# Mutating a minibinder against a VapC family toxin

The target was a bacterial VapC family toxin from a type II toxin-antitoxin system.

Target sequence: MYLLDTNIWLWMVEEPQRLSAEIATIVKNADNYPFFLSAISVWEVAKKVSLGKLGLSIPVRDWLDKATQDQFIHILPLSVNVSLESTILPGTFHKDPADQIIVATARHHNLTILTADNLIRTYPHVKTISNQSHSSYIPGP

Starting binder sequence: GKISAFAVEQMLRMAARFKRMAAEGDSVEELREELDKLKRFYESNAEEIARERPEFRDVLEEIARLMDAFEREVERRAQ

Predicted complex (target, then binder):
């Protein structure tokens, strides 16, 4: 089962041609539904729109409602356990809180992240499928 | 891609999933559940898509015909 990072979710909806062939195959197969999404990714889209850094063709509330319909998306909360894990990730991981929360969510729920983020892709303590052909996942803590 | 094109593609993928489930002998209850998901998604989106993007009207009509056919298939298997 798969967790979408924020950019993969956005491209899946707005610019599917930006997805790699591997990720496009995964997201086009309804047998993989629902895809999981961290609540932080919903916040990231809303925040980027509020800052004028992301333009959507319809109002952000309507966009979010349509892009998170439960036939395709299951939103995972920022639980107590995920919140704590995001601050104590094994090894070295960069300080972006949204990326930390996404990685902790995937680890807690044993999900594979579909990601376009090089820092998530190269983190060895989470399972990833990159919008590139390379993953550095190492099983274990 | 735009939100309307995304929604149409999701409906087509759900319809294809229903066809696979039916061919693989999934239960009437599982088929009903999958059909109901597709119907709710269509009802939430199709009128707006047809208004905003008229080029999708033909495919939305085909999806509606598929849902009617799927309803008859579920009813047939429930007998």
């Amino acid at each position: 089962m798969y967790l979408l990072d924020t950019n993969i979710w956005l491209w899946m909806v707005e610019e599917p041609q930006r997805l790699s062939a591997e990720i496009a195959t995964i997201v086009k197969n309804a047998d993989n539904y629902p895809f999981f999404l961290s609540a932080i990714s919903v916040w990231e889209v809303a925040k980027k729109v509020s800052l004028g850094k992301l333009g959507l063709s319809i109002p952000v509330r309507d966009w979010l409602d349509k892009a998170t319909q439960d036939q395709f998306i299951h939103i995972l909360p920022l639980s107590v356990n995920v919140s704590l894990e995001s601050t104590i990730l094994p090894g070295t991981f960069h300080k972006d809180p949204a990326d930390q929360i996404i990685v902790a969510t995937a680890r807690h729920h044993n999900l594979t992240i579909l990601t376009a983020d090089n820092l998530i892709r190269t983190y060895p303590h989470v399972k990833t499928i990159s919008n590139q052909s390379h993953s550095s996942y190492i099983p274990g803590p | 891609g735009k939100i309307s094109a995304f929604a149409v593609e999701q409906m087509l993928r759900m319809a294809a999933r229903f066809k696979r489930m039916a061919a693989e002998g999934d239960s009437v209850e599982e088929l009903r559940e999958e059909l109901d998901k597709l119907k709710r998604f269509y009802e939430s989106n199709a009128e707006e898509i047809a208004r905003e993007r008229p080029e999708f009207r033909d495919v939305l009509e085909e999806i509606a015909r598929l849902m009617d056919a799927f309803e008859r298939e579920v009813e047939r298997r429930a007998q």

Every structure and binding outcome described here was computed, not measured.

## Candidate 1: F6I

F6, on the binder's first helix, lay against the target's nonpolar M12 and V13. Replacing it with isoleucine gave a predicted loss, and the starting design remained the parent sequence. The variant could not be placed reliably on the target, perhaps because a shorter, branched side chain could not cover the surface that the flat ring had.

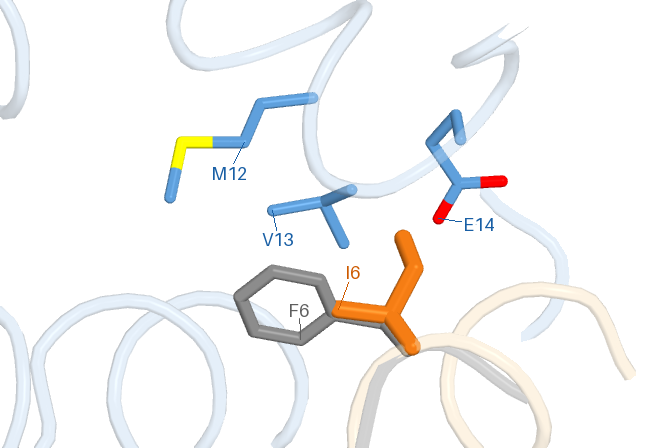
F6I laid onto the parent's pose, with the old side chain gray, the new one orange, and target M12, V13 and E14 blue. Throughout, dashed lines are the polar contacts of just the one model drawn; the text goes by what most predictions agree on, which may be fewer bonds.

## Candidate 2: M14F

Farther along helix 1, binder M14 touched target Q71. With phenylalanine there, predicted binding was essentially unchanged, and the mutation was not kept. The ring held on to Q71 and reached target Y33, against which binder Q10 now also packed. However, binder R13 lost its hydrogen bond to the backbone of target V27, so the gains and the loss may have canceled.

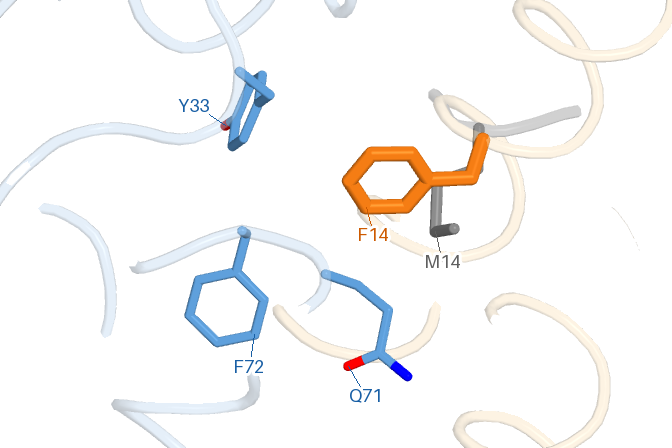
M14F beside target Y33, Q71 and F72.

## Candidate 3: R20P

Binder R20, late in helix 1, formed a salt bridge with target D31. Proline in its place was disfavored by the calculation, and no dependable binding pose emerged. Proline has neither a positive charge nor the backbone NH used in helical hydrogen bonds, so it may have both removed the charge pair and disturbed the helix.

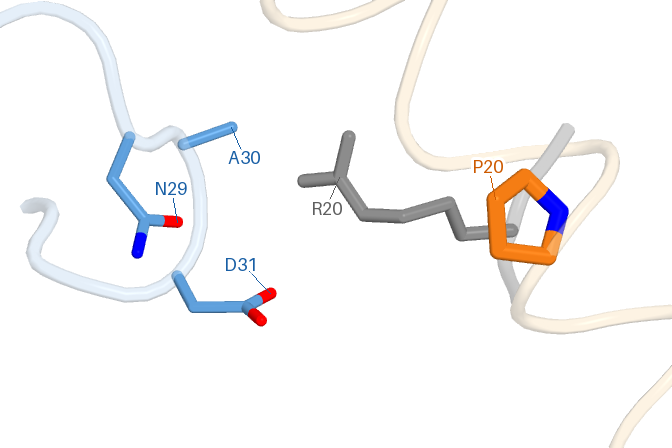
R20P near target N29, A30 and D31.

## Candidate 4: F41L

On the binder's second helix, F41 rested against Q69, Q71 and F72 in a target loop. Changing it to leucine produced a large predicted gain, and F41L entered the parent sequence. L41 still touched Q69 and Q71 but no longer reached F72. A lost contact does not explain an improvement, although the smaller hydrophobic side chain may have let the binder sit more comfortably against the loop.

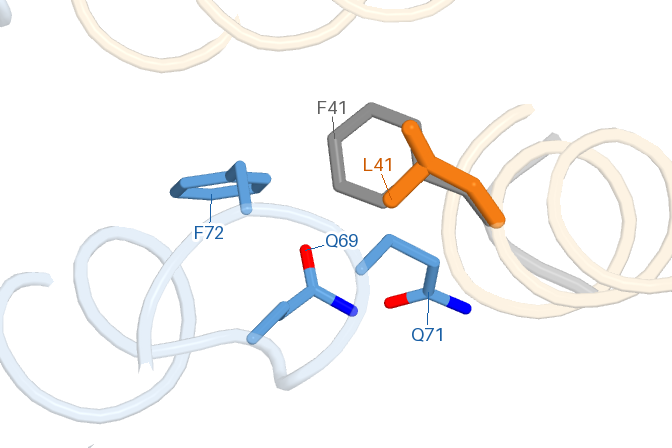
F41L with target Q69, Q71 and F72.

## Candidate 5: R20H

In the new parent, histidine replaced binder R20, the salt-bridge partner of target D31. Predicted binding was sharply reduced, and the binder's placement became uncertain. Histidine is shorter than arginine and mostly uncharged at neutral pH. Since it disrupts a helix much less than proline does, the missing charge pair was a plausible cause common to both results.

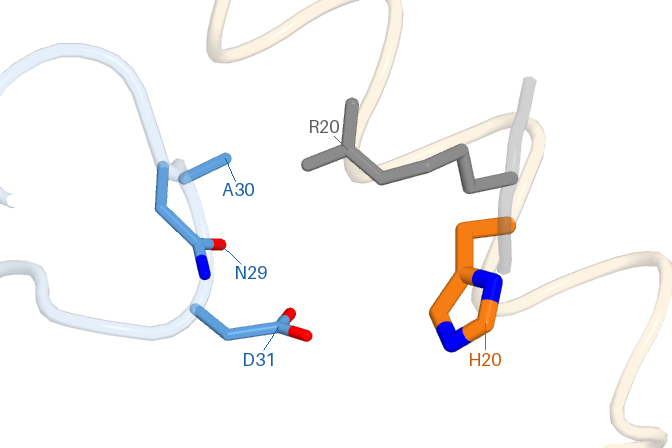
R20H alongside target N29, A30 and D31.

## Candidate 6: I3S and F6I

Two mutations came together early in helix 1, where binder I3 contacted target I58, K66 and A67, and binder F6 contacted target M12, V13 and F72. The pair was expected to hurt badly. No trustworthy pose was found, but the small polar serine and the loss of the ring probably removed much of the hydrophobic contact. F6I had already been unfavorable alone, and the share due to I3S was unknown.

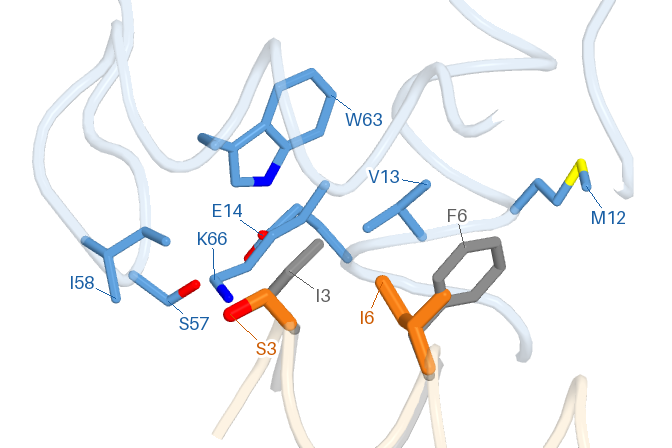
I3S and F6I laid onto the parent's pose, among target residues including M12, V13, I58 and K66.

## Candidate 7: F6Y

Tyrosine added a hydroxyl to the ring of binder F6, which sat among target M12, V13 and F72. The calculation strongly disfavored this mutation and gave no reliable arrangement of the complex. A hydroxyl takes up room and is costly to bury without a hydrogen-bond partner, either of which could have mattered in this nonpolar patch.

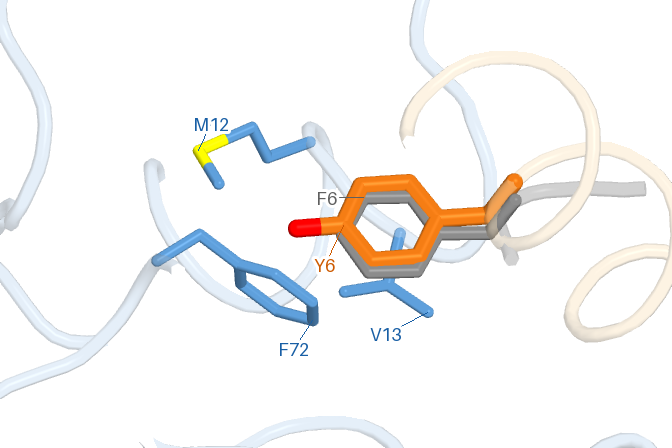
F6Y with target M12, V13 and F72.

## Candidate 8: L41V

Binder L41, lying against target Q69 and Q71, was shortened to valine. A large predicted loss followed, with the binding pose left unresolved. Valine has less reach than leucine and is less suited to helices. Read alongside F41L, this suggested that the position preferred an intermediate size, and that further shrinking went too far.

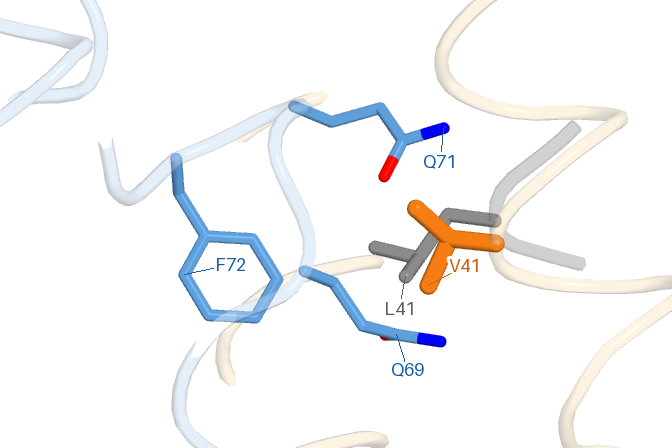
L41V facing target Q69, Q71 and F72.

## Candidate 9: K37L

K37, on binder helix 2, only grazed target Q71. Substituting leucine was expected to reduce affinity, so lysine stayed. L37 nevertheless packed against Q71 and made a backbone hydrogen bond to it. These contacts did not account for the loss, a reminder that a closer-looking fit need not be more favorable.

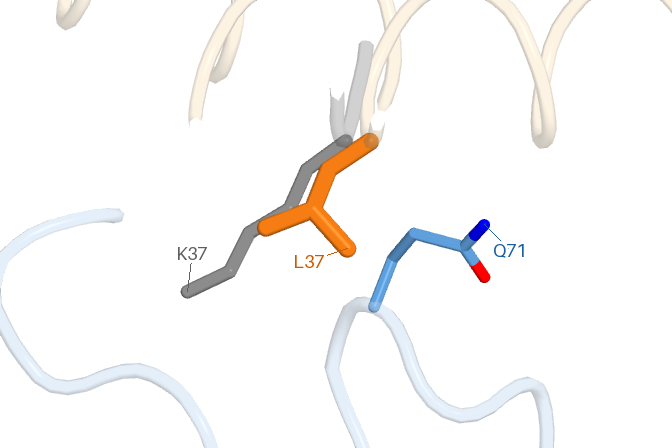
K37L next to target Q71.

## Candidate 10: R17K and L41V

Binder R17, on helix 1, lay against target A30 and D31 and formed a salt bridge with the latter, while binder L41 touched target Q69 and Q71. Changing them to lysine and valine greatly reduced predicted binding. K17 retained only A30, and V41 only Q71. Lysine kept the charge but apparently lacked arginine's reach or geometry. Because L41V alone had caused a large loss, the cost of R17K could not be isolated.

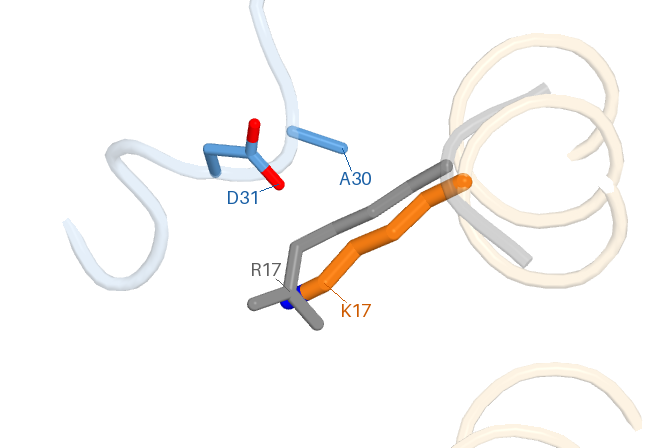
R17K near target A30 and D31.

## Candidate 11: Q10R

In the middle of helix 1, binder Q10 hydrogen-bonded to target Y33 and leaned on target F72. Arginine here was expected to reduce affinity substantially. The variant had no well-defined position on the target. Glutamine's neutral amide can both donate and accept hydrogen bonds, whereas arginine's longer, charged side chain only donates, and it may not have fitted between these aromatic residues.

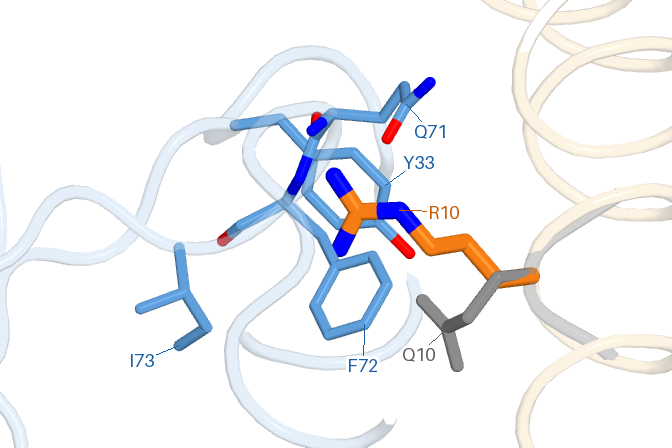
Q10R laid onto the parent's pose, with target Y33, Q71, F72 and I73.

## Candidate 12: K2L and R13W

On helix 1, binder K2 touched target E14 and hydrogen-bonded to its backbone, while binder R13 rested on target K28. Introducing leucine and tryptophan, respectively, brought a large predicted loss. The complex could not be modelled with confidence. Loss of the hydrogen bond or crowding by the bulky tryptophan could have contributed, but neither mutation was tried alone.

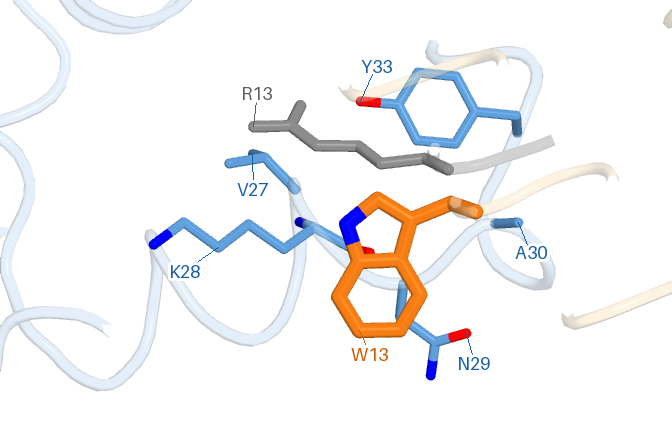
R13W among target V27, K28, N29, A30 and Y33.

## Candidate 13: F6Y and L41P

This candidate altered both binder F6, which contacted target M12, V13 and F72, and binder L41, which contacted target Q69 and Q71. It was heavily disfavored by the calculation. Y6 lost F72, while P41 exchanged Q69 for F72. Elsewhere, binder Q10 and R13 gained packing against target Y33, binder M14 switched from target Q71 to F72, and binder R17 stopped packing against target D31. Proline may have distorted helix 2, although F6Y had been very unfavorable by itself.

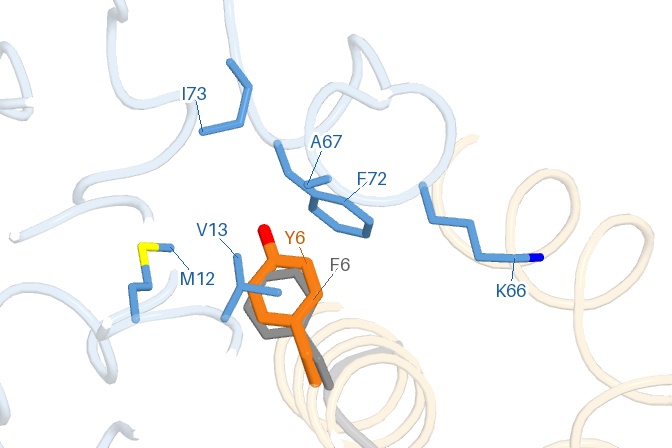
F6Y surrounded by target residues including M12, V13 and F72.

## Candidate 14: M14R and E48D

Binder M14 touched target Y33 and Q71, and binder E48, on helix 2, formed a salt bridge with target K66. With arginine and aspartate in their places, predicted binding was reduced. D48 preserved the salt bridge, but R14 merely brushed target A30, Y33 and Q71, and binder L41 lost target Q69. Looser packing was a plausible cause, though it could not be assigned to either mutation.

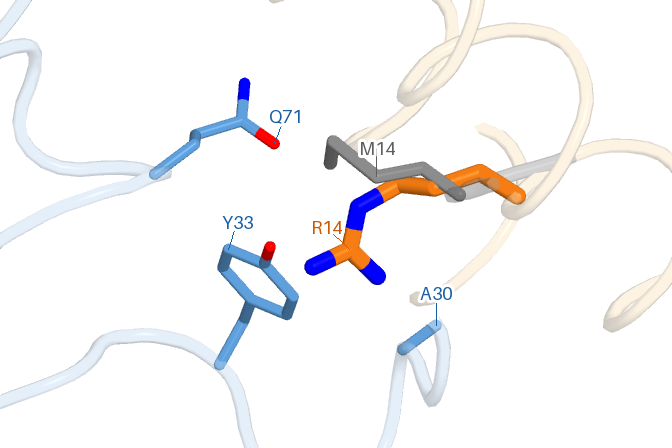
M14R near target A30, Y33 and Q71.

## Candidate 15: S4Y

Binder S4, near the start of helix 1, had no consistent contact with the target. Tyrosine at this position was expected to enhance affinity greatly, and S4Y joined F41L in the parent sequence. Y4 lay against target I58 and K66, and neighboring binder I3 gained a contact with target W63. The ring probably extended the hydrophobic interface by covering the isoleucine and the nonpolar stem of the lysine, both beyond serine's reach.

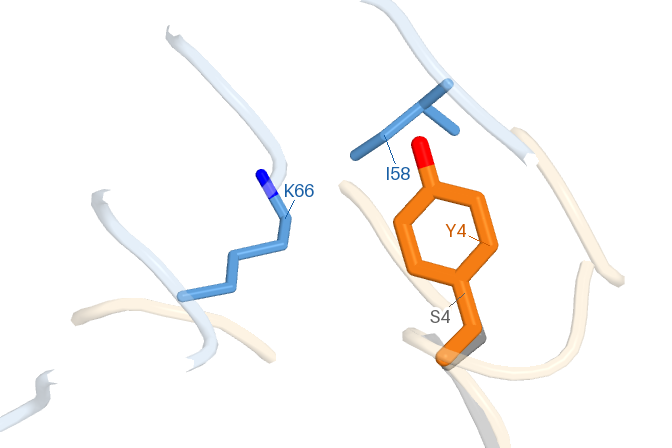
S4Y with target I58 and K66.

## Candidate 16: K2G

Glycine removed the side chain of binder K2, which touched target E14. Predicted binding stayed about the same, and the parent sequence kept its lysine. G2 made a backbone-to-backbone hydrogen bond with target V13. Binder I3 gained packing with V13 and a backbone hydrogen bond to target S57, and binder K37 settled against target Q71. Perhaps offsetting these additions, binder Y4 lost target K66 and binder M14 lost target Y33.

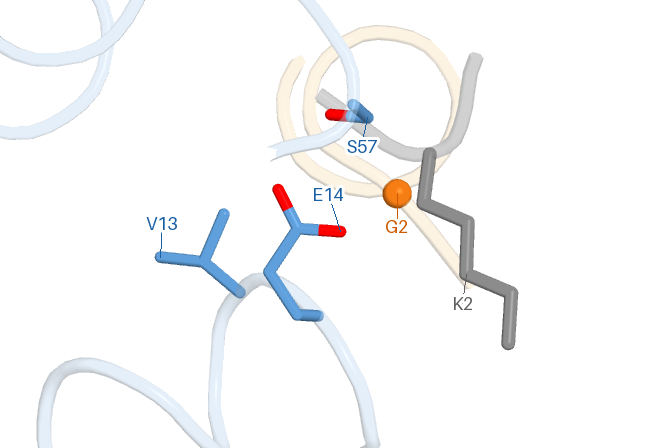
K2G beside target V13, E14 and S57.

## Candidate 17: A7L and R13L

Two helix 1 residues became leucine: binder A7, which had no stable target contact, and binder R13, which touched target K28 and hydrogen-bonded to the backbone of target V27. Predicted binding was improved, and both mutations were carried forward.

L7 reached target K66 and F72, while L13 kept the K28 contact without the hydrogen bond. Binder E9 gained a salt bridge with K28 and binder I3 picked up target V13, although binder M14 lost target Y33. L7 may have filled a gap, and removing arginine's positive charge near K28 may have eased the new charge pairing, but the credit belonged to the two mutations jointly.

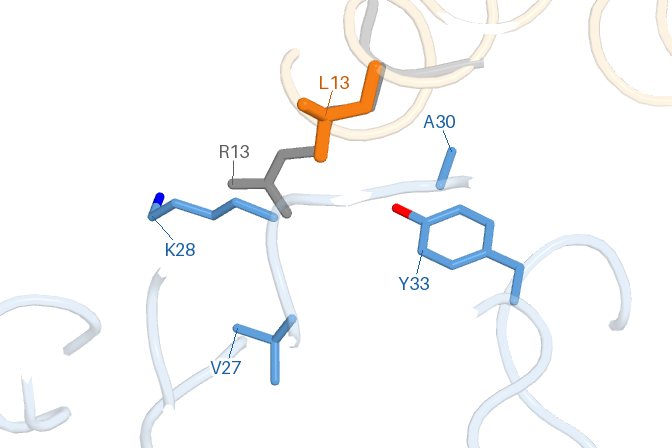
R13L with target V27, K28, A30 and Y33.

## Candidate 18: L13D and R53H

Aspartate replaced binder L13, which rested on target K28, and histidine replaced R53, a binder loop residue with no lasting target contact. The combination was expected to hurt and was not kept. D13 touched K28 without forming a salt bridge, H53 remained unengaged, and binder M14 regained target Y33. These contacts offered little explanation. Aspartate's poor fit to helices and small nonpolar surface may have mattered, but an effect of R53H could not be excluded.

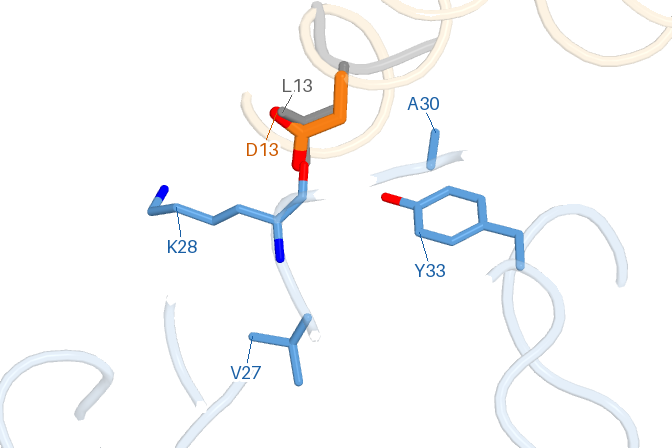
L13D near target V27, K28, A30 and Y33.

## The final design and what the target wants

The best design was candidate 17, which carried S4Y, A7L, R13L and F41L. Its predicted binding was far better than that of the starting design, and its interface was modelled with confidence.

Final binder sequence: GKIYAFLVEQMLLMAARFKRMAAEGDSVEELREELDKLKRLYESNAEEIARERPEFRDVLEEIARLMDAFEREVERRAQ

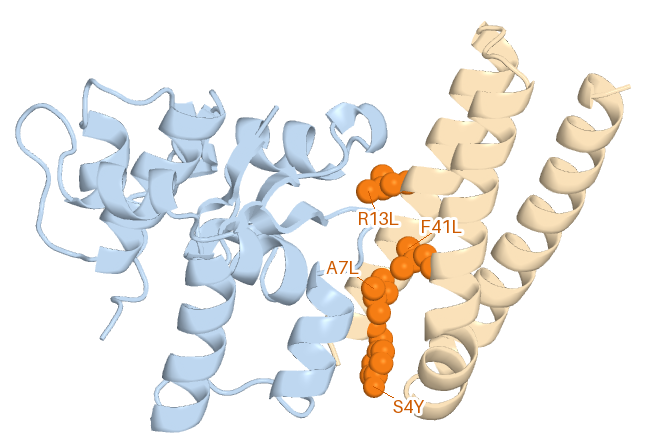
The final complex, with the target pale blue, the binder pale orange, and the side chains changed by S4Y, A7L, R13L and F41L as orange spheres.

The predictions favored a broad hydrophobic face early in binder helix 1, where I3, Y4, F6 and L7 together covered target M12, V13, I58, W63, K66, A67 and F72. Tyrosine was strongly preferred to serine at position 4, whereas position 6 did better with phenylalanine than with tyrosine or isoleucine. The leucines at positions 7 and 13 were supported only as a pair. On helix 2, position 41 did best with a medium-sized, helix-compatible leucine against target Q69 and Q71.

Around this packing, the favored design had well-matched polar partners: binder Q10 for target Y33, and the long, positive R17 and R20 for target D31. Binder E9, R40 and E48 formed salt bridges with target K28, D70 and K66, respectively, and binder N45 hydrogen-bonded to target Q69, although their individual contributions were not tested. Glycine at binder position 2 and phenylalanine at 14 were tolerated.

The calculations argued against arginine at binder position 10, histidine or proline at 20, leucine at 37 and valine at 41. Extra contacts alone did not ensure a predicted gain, and the size, shape and polarity of each side chain appeared to matter more.